# Nanobody design against an NtrC family response regulator

## The starting interface

The starting design was a nanobody (VHH) against a DNA-binding NtrC family response regulator from Hyphomicrobiales, possibly just one domain of it. Structures and binding effects here are computed by a prediction model and are plausible estimates, not measurements.

Target: MAPFRVLILEDDAILALDLATIVCCWTDADVTSCRSVAQARRALSGGFDFALLDVDVQDGKSYEFARSLKDRSLPFAFVSGSDADDAPDELRDAAFISKPYDQRAIERLVAANAGARRHP

Starting nanobody: QVQLVESGGGLVQAGGSLRLSCAASGRTFSIYIMGWFRQAPGKEREFVAAIRWYSGTTYYADSVKGRFTISRDNAKNTVYLQMNSLKPEDTAVYYCAAITPRLSEDGVTIFRNYWGQGTQVTVSS

The predicted pose of the binder on its target:
């Protein structure tokens, strides 16, 4: 069975490692960690099942990238210090975890999306 | 790149103890995290415990916190799982895992799990 594949968009190296650790330790996921929207767009060709996105990264806001994930029906959530209400209307239904985040909130979110792949 | 061999499983009475070992070989300098998962028959594989290889920071699933202790011996490239106060619900195949980061050509970091073959732990009532 193919592994659960998670994309992380986060330009803070310490936070990116922390998120990757949580995802890898609480699921058997493969994780790809990108520091820019440009990197994330290029990585998408590799195929993913879920994504965790910071809103503000080194080359701008991730809202347009998130829109492209929505168009592909690829589930995602924001993990950000930005206000959830600042998101464009079409992205307001996306799951949002505020920084500083609770490790368990990330665990539950990833597990729920990994569980959805099991054909409930 | 990394090979993992578990040992120390077996049959034990409830309330008893076991110590699992996992020896890593190959490109062990690239290991970032080592840990343990377990899988009971008919269930999904679940996280048990992990340790960051260089800092020694530990992580535990709620179901084992206070009863299990993960530790490492960097000189032997080995992690241990000390399992105390064992319960029948701890019965499972225990898998050692290593997480290694790899920098891709595009400059992204990929984190992948390497797995051992597993060791059976059976806790009788």
């Amino acid at each position: 069975m193919a592994p659960f594949r998670v994309l992380i968009l986060e330009d803070d190296a310490i936070l990116a490692l922390d998120l990757a650790t949580i995802v890898c330790c609480w699921t058997d996921a493969d994780v790809t960690s990108c520091r820019s929207v440009a990197q994330a767009r290029r990585a998408l060709s590799g195929g993913f099942d879920f994504a965790l996105l910071d809103v503000d990264v080194q080359d701008g806001k991730s809202y347009e990238f998130a829109r492209s994930l929505k168009d592909r029906s690829l589930p995602f959530a924001f993990v950000s210090g930005s206000d959830a209400d600042d998101a464009p209307d079409e992205l307001r239904d996306a799951a949002f975890i505020s920084k500083p985040y609770d490790q368990r909130a990330i665990e539950r979110l990833v597990a729920a999306n990994a569980g959805a792949r099991r054909h409930p | 790149q990394v090979q993992l061999v578990e040992s120390g499983g077996g049959l034990v009475q409830a309330g008893g103890s076991l110590r699992l070992s996992c020896a890593a070989s190959g490109r062990t300098f690239s290991i970032y995290i080592m840990g343990w998962f377990r899988q009971a028959p008919g269930k999904e594989r679940e996280f048990v415990a992990a340790i960051r290889w260089y800092s020694g920071t530990t992580y535990y699933a709620d179901s084992v916190k206070g009863r299990f202790t993960i530790s490492r011996d960097n000189a032997k490239n080995t992690v241990y799982l000390q399992m105390n106060s064992l319960k029948p619900e701890d019965t499972a195949v225990y898998y050692c895992a290593a997480i290694t980061p790899r920098l891709s050509e595009d400059g992204v970091t990929i984190f992948r799990n390497y797995w051992g073959q597993g060791t059976q732990v059976t806790v009788s009532s």

Numbering runs sequentially along each chain rather than following an antibody scheme.

The nanobody's CDR3 lay along a target strand, with Thr109 and Phe111 making backbone hydrogen bonds to target Ser33 and Val31. CDR1, CDR2 and framework residues covered the neighbouring target helix, from Leu17 to Trp26. Each trial applied swaps to the best nanobody so far, called the reference.

## The helix face and both ends of the strand

Trial 1 was I33L+I110L. In CDR1, Ile33 had rested on target Thr21 and Cys25, while Ile110 in CDR3 only grazed target Val31 and Thr32. Predicted affinity went up, and the pair was carried forward. Leu33 retained just the Thr21 contact, and Leu110 settled against Thr32. Leucine branches farther from the backbone, which may have improved the fit, but neither swap could be credited alone.

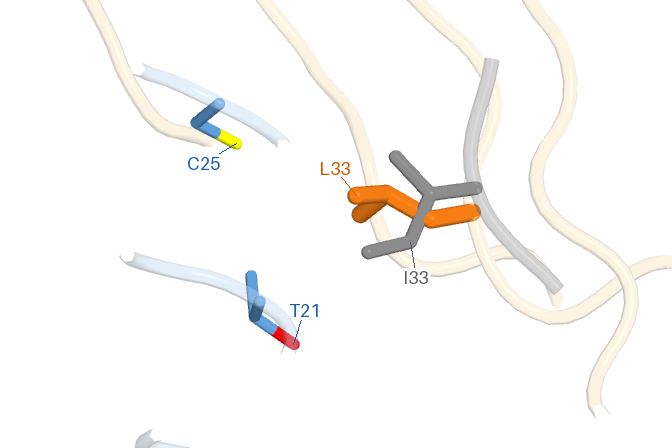
I33L beside target Thr21 and Cys25, with the old side chain gray, the new one orange and target residues blue. These views use one predicted model apiece and draw its polar contacts as dashes; the text counts only contacts that most of the models share.

Trial 2 made N113H in CDR3, where Asn113 had hydrogen-bonded to the backbone of target Ala29. Per the model, binding moved sharply upward, and this became the reference. His113 bonded to the backbone of target Cys24 and lay against Cys24, Asp28 and Ala29, while the binder's Phe111 also reached Cys24. The imidazole ring probably suited the end of the helix because it offered both a hydrogen bond donor and a flat packing surface.

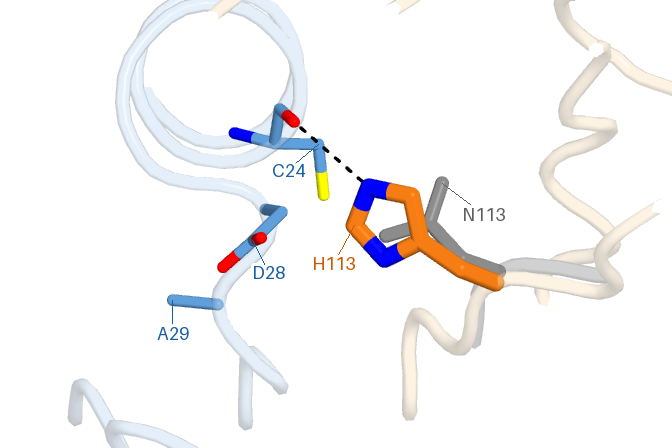
N113H with target Cys24, Asp28 and Ala29.

Trial 3 combined G107N+H113N. Gly107 in CDR3 had skimmed target Arg35 and Gln39, and His113 had sat among target Cys24, Asp28 and Ala29. Against the reference, the pair was predicted to lose heavily on binding and was dropped. Asn107 made a backbone hydrogen bond to Gln39, but Asn113 hardly met the target. Given trial 2, losing the histidine was the likelier cause.

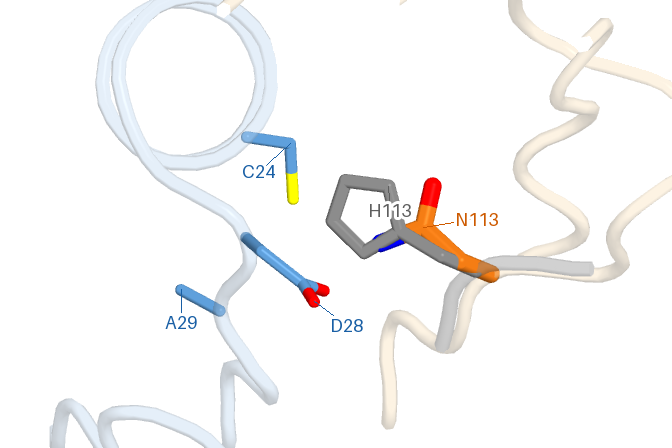
H113N with target Cys24, Asp28 and Ala29.

Trial 4 placed G107D at the same glycine near target Arg35 and Gln39. In the computational screen, it was predicted to leave binding about unchanged, so the reference stayed. Asp107 remained on the fringe of both residues, and its charge apparently found no firm partner.

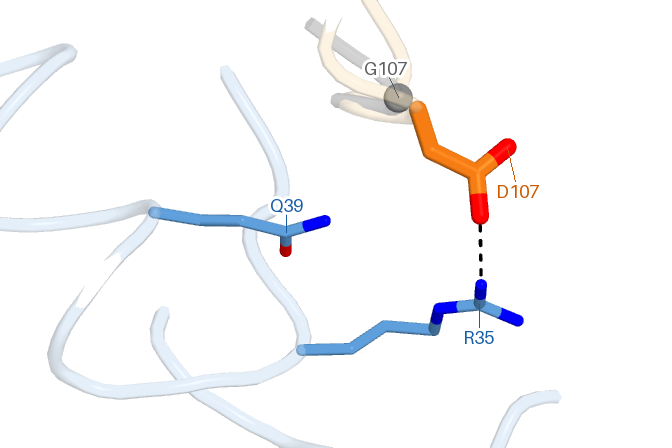
G107D with target Arg35 and Gln39.

Trial 5, L110I+H113N, replaced the leucine on target Thr32 and the histidine bonded to target Cys24. Modelled association seemed to deteriorate greatly, and neither swap was kept. Ile110 loosened from Thr32, Asn113 returned to the backbone of target Ala29, and the binder's Phe111 lost Cys24. Undoing the packing around the histidine could explain much of this, leaving the share of position 110 uncertain.

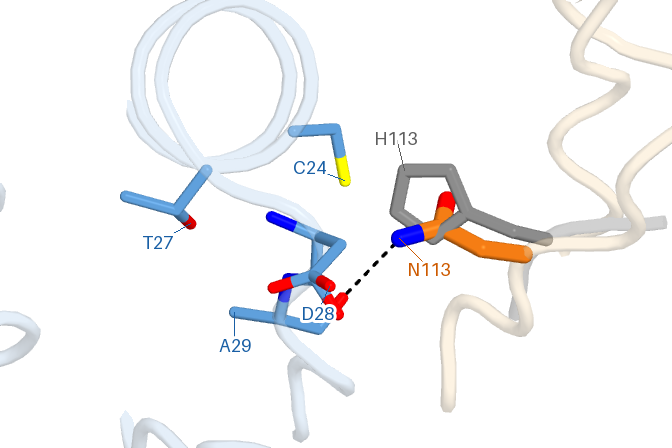
H113N with target Cys24, Thr27, Asp28 and Ala29.

## Between helix and strand

Trial 6 was L110Y+F111M. Leu110 had touched target Thr32, and the Phe111 ring had spanned target Leu17, Ala20, Cys24 and Val31. Predicted affinity went down, and the pair was set aside. Tyr110 still met Thr32. Met111 kept the backbone bond to Val31, but its side chain covered only Ala20 and Cys24. A slender, flexible chain probably filled this hydrophobic patch less well, though the tyrosine may also have contributed.

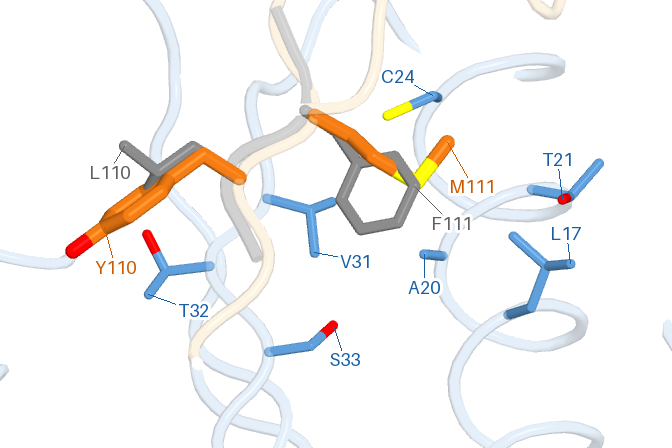
L110Y+F111M with target Leu17, Ala20, Cys24, Val31 and Thr32.

Trial 7 paired G107D+R112T. Gly107 had bordered target Arg35 and Gln39, while Arg112 in CDR3 had formed a salt bridge with target Asp30 and bonded to the backbone of target Val31. Per the model, binding moved neither up nor down appreciably, and the reference stood. Thr112 only brushed Asp30, but Asp107 now paired with Arg35. One salt bridge may have replaced the other, or both may have been worth little, as is common for exposed charges.

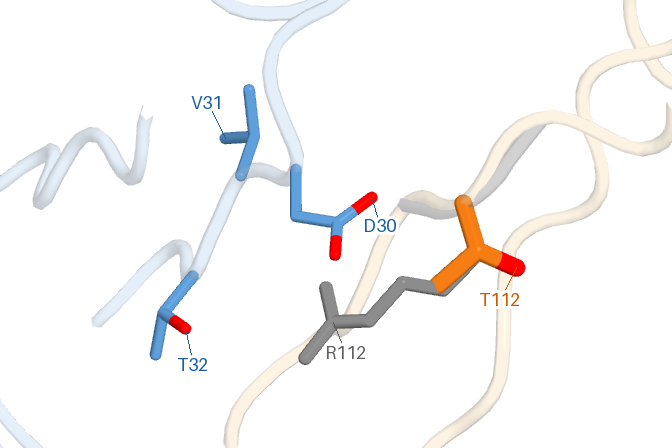
R112T with target Asp30, Val31 and Thr32.

Trial 8 made F111L alone, replacing the ring that lay across target Leu17, Ala20, Cys24 and Val31. Against the reference, it was predicted to lose by a wide margin and was discarded. Leu111 preserved the backbone bond and the other packing partners but fell short of Leu17. Hydrophobicity alone was apparently not enough, and the patch seemed to need the reach and breadth of the ring.

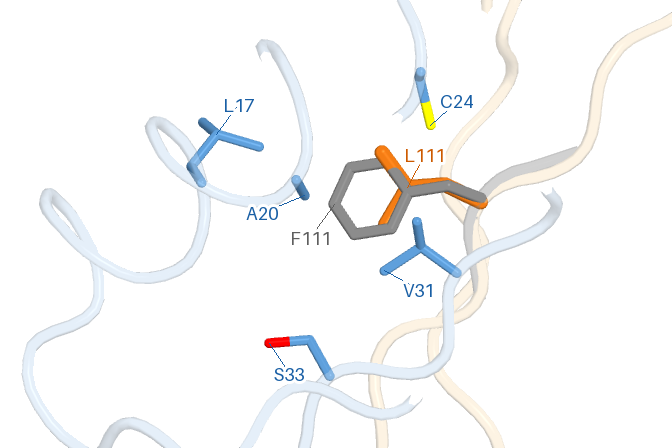
F111L with target Leu17, Ala20, Cys24 and Val31.

Trial 9 introduced L33T+V108T. Leu33 had leaned on target Thr21, and Val108 in CDR3 on target Thr32, Cys34 and Gln39. In the screen, the pair was predicted to weaken binding greatly and was not retained. Thr33 left Thr21 and only grazed target Cys25, and the binder's Tyr32 lost its hydrogen bond to Thr21. Thr108 kept valine's contacts but with a hydroxyl in place of a methyl. Lost helix coverage, the cost of burying that hydroxyl, or both could have been responsible.

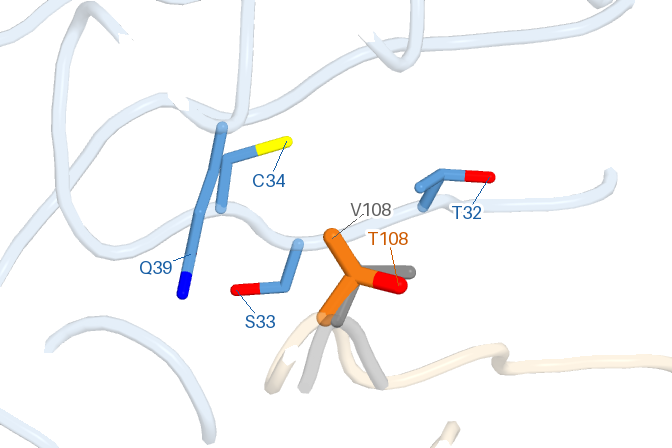
V108T with target Thr32, Cys34 and Gln39.

Trial 10 was Y32S+F111I. Tyr32 in CDR1 had covered target Leu17 and hydrogen-bonded to target Thr21, while Phe111 had bridged target Leu17, Ala20, Cys24 and Val31. Modelled association seemed to deteriorate severely, so the reference remained. Ser32 made no lasting contact, and Ile111, like leucine, missed Leu17. Removing both rings from that target residue was a plausible cause.

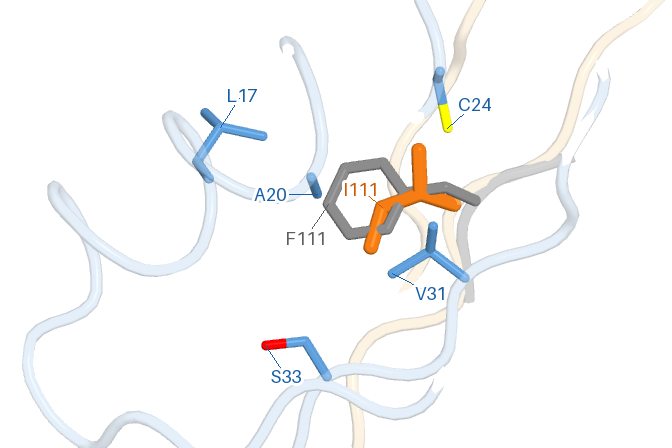
F111I with target Leu17, Ala20, Cys24 and Val31.

Trial 11, F111G+R112Q, replaced the ring between helix and strand and the arginine paired with target Asp30. Predicted affinity fell steeply, and the variant was dropped. The model could not place the binder reliably, so no new contacts could be read. Glycine presumably left the hydrophobic patch empty and made the CDR3 strand more flexible.

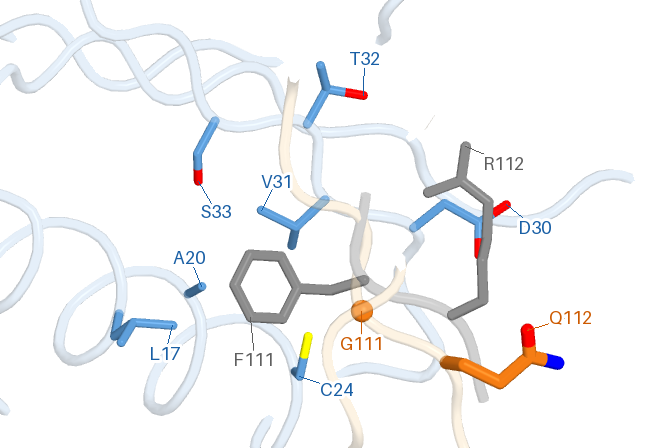
F111G+R112Q with target Leu17, Ala20, Cys24, Asp30 and Val31.

## CDR2 and the length of CDR3

Trial 12 combined R52K+T109I. Arg52 in CDR2 had only brushed target Leu17, Asp18 and Thr21, and Thr109 had paired with target Ser33 through the backbone. Per the model, binding stayed roughly level, and the reference was unchanged. Lys52 remained peripheral, near Thr21, and Ile109 kept the bond to Ser33. That bond needed no particular side chain, and isoleucine shares threonine's strand-friendly branching, which may explain the tolerance.

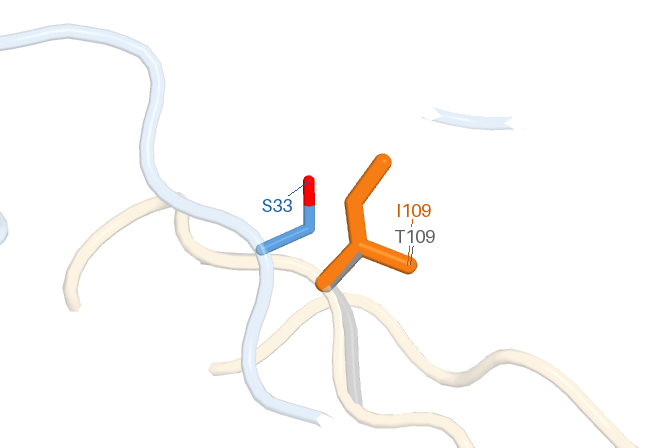
T109I with target Ser33.

Trial 13 made F111A+R112H, exchanging the ring on target Leu17, Ala20, Cys24 and Val31 and the salt bridge to target Asp30. Against the reference, it was predicted to lose badly and was set aside. Ala111 held only the backbone bond to Val31, and His112 touched Asp30 without a salt bridge. Since trial 7 had tolerated losing the arginine, albeit with another swap, the missing ring was the stronger suspect.

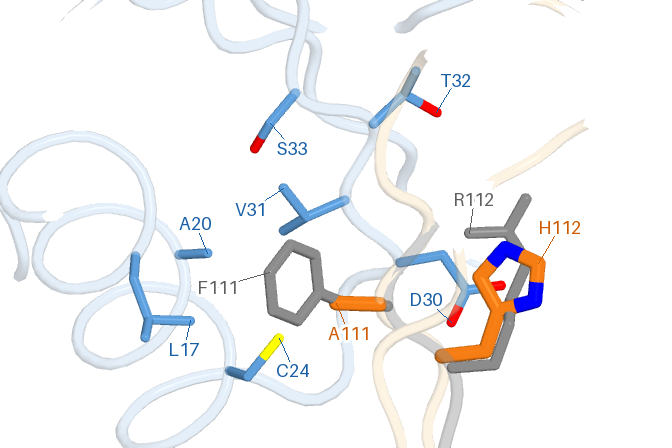
F111A+R112H with target Leu17, Ala20, Cys24, Asp30 and Val31.

Trial 14 was A50F+I99V. Ala50 in CDR2 had scarcely reached target Cys25, and Ile99 in CDR3 had rested on target Cys24. In the screen, the pair was predicted to strengthen binding, and it became the reference. Phe50 pressed against Cys25, which the binder's Leu33 and Tyr59 also met as Phe37 withdrew. Val99 kept Cys24. The new ring may have filled spare space over the helix, with the smaller valine easing the fit, but the swaps were not tested separately.

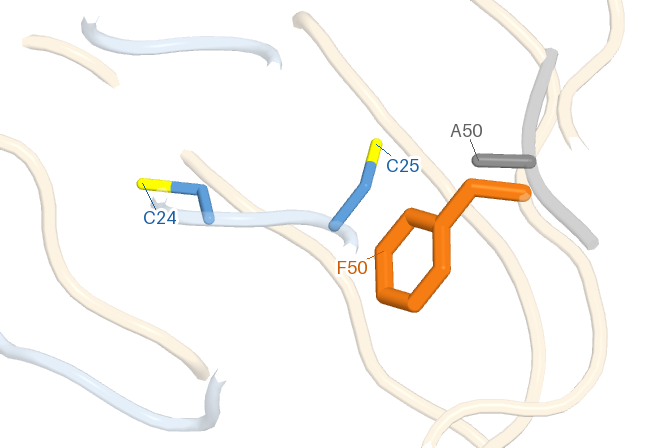
A50F with target Cys24 and Cys25.

Trial 15 applied H113N alone. His113 had been bonding to the backbones of target Cys24, Thr27 and Ala29 and packing against Cys24, Asp28 and Ala29. Modelled association seemed to deteriorate markedly, and the histidine stayed. Asn113 offered only a hydrogen bond to Asp28. This mirrored trial 2, suggesting that the ring's combined packing and backbone bonding mattered.

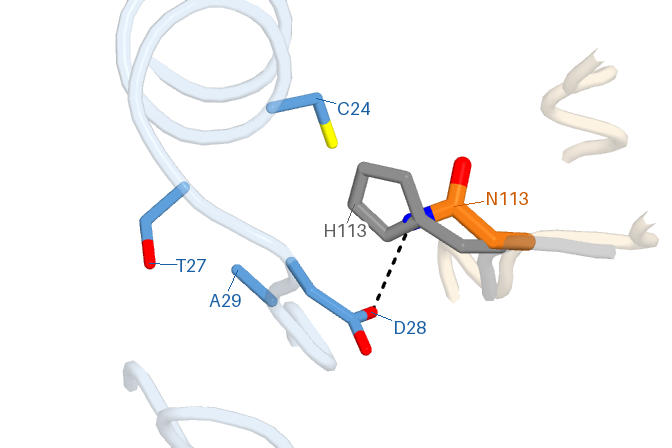
H113N with target Cys24, Thr27, Asp28 and Ala29.

## What this target wants from a binder

The best design came from trial 14 and carried I33L+A50F+I99V+I110L+N113H. Its predicted binding was far better than the start's, and its interface was modelled with confidence.

Final nanobody: QVQLVESGGGLVQAGGSLRLSCAASGRTFSIYLMGWFRQAPGKEREFVAFIRWYSGTTYYADSVKGRFTISRDNAKNTVYLQMNSLKPEDTAVYYCAAVTPRLSEDGVTLFRHYWGQGTQVTVSS

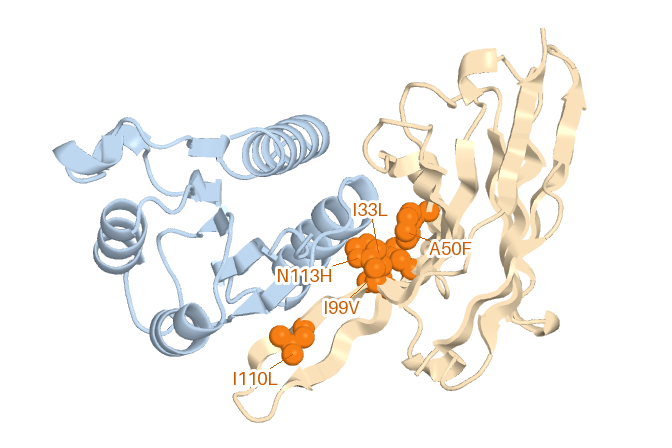
The final complex, with the target pale blue, the binder pale orange and side chains that differ from the start as orange spheres.

The predictions favored a CDR3 paired along the target strand and anchored by two rings: Phe111 across target Leu17, Ala20, Cys24 and Val31, and His113 against the target backbone from Cys24 to Ala29. Single swaps supported both. On weaker evidence from paired swaps, they favored Tyr32, Leu33, Phe50 and Val99 covering the target helix, with nonpolar Val108 and Leu110 on the strand.

Binder positions 52, 107, 109 and 112 appeared more forgiving, and adding an acid at 107 brought no predicted gain. The predictions argued against smaller or nonaromatic residues at 111 and asparagine at 113, and more tentatively against small polar residues at 32, 33 and 108.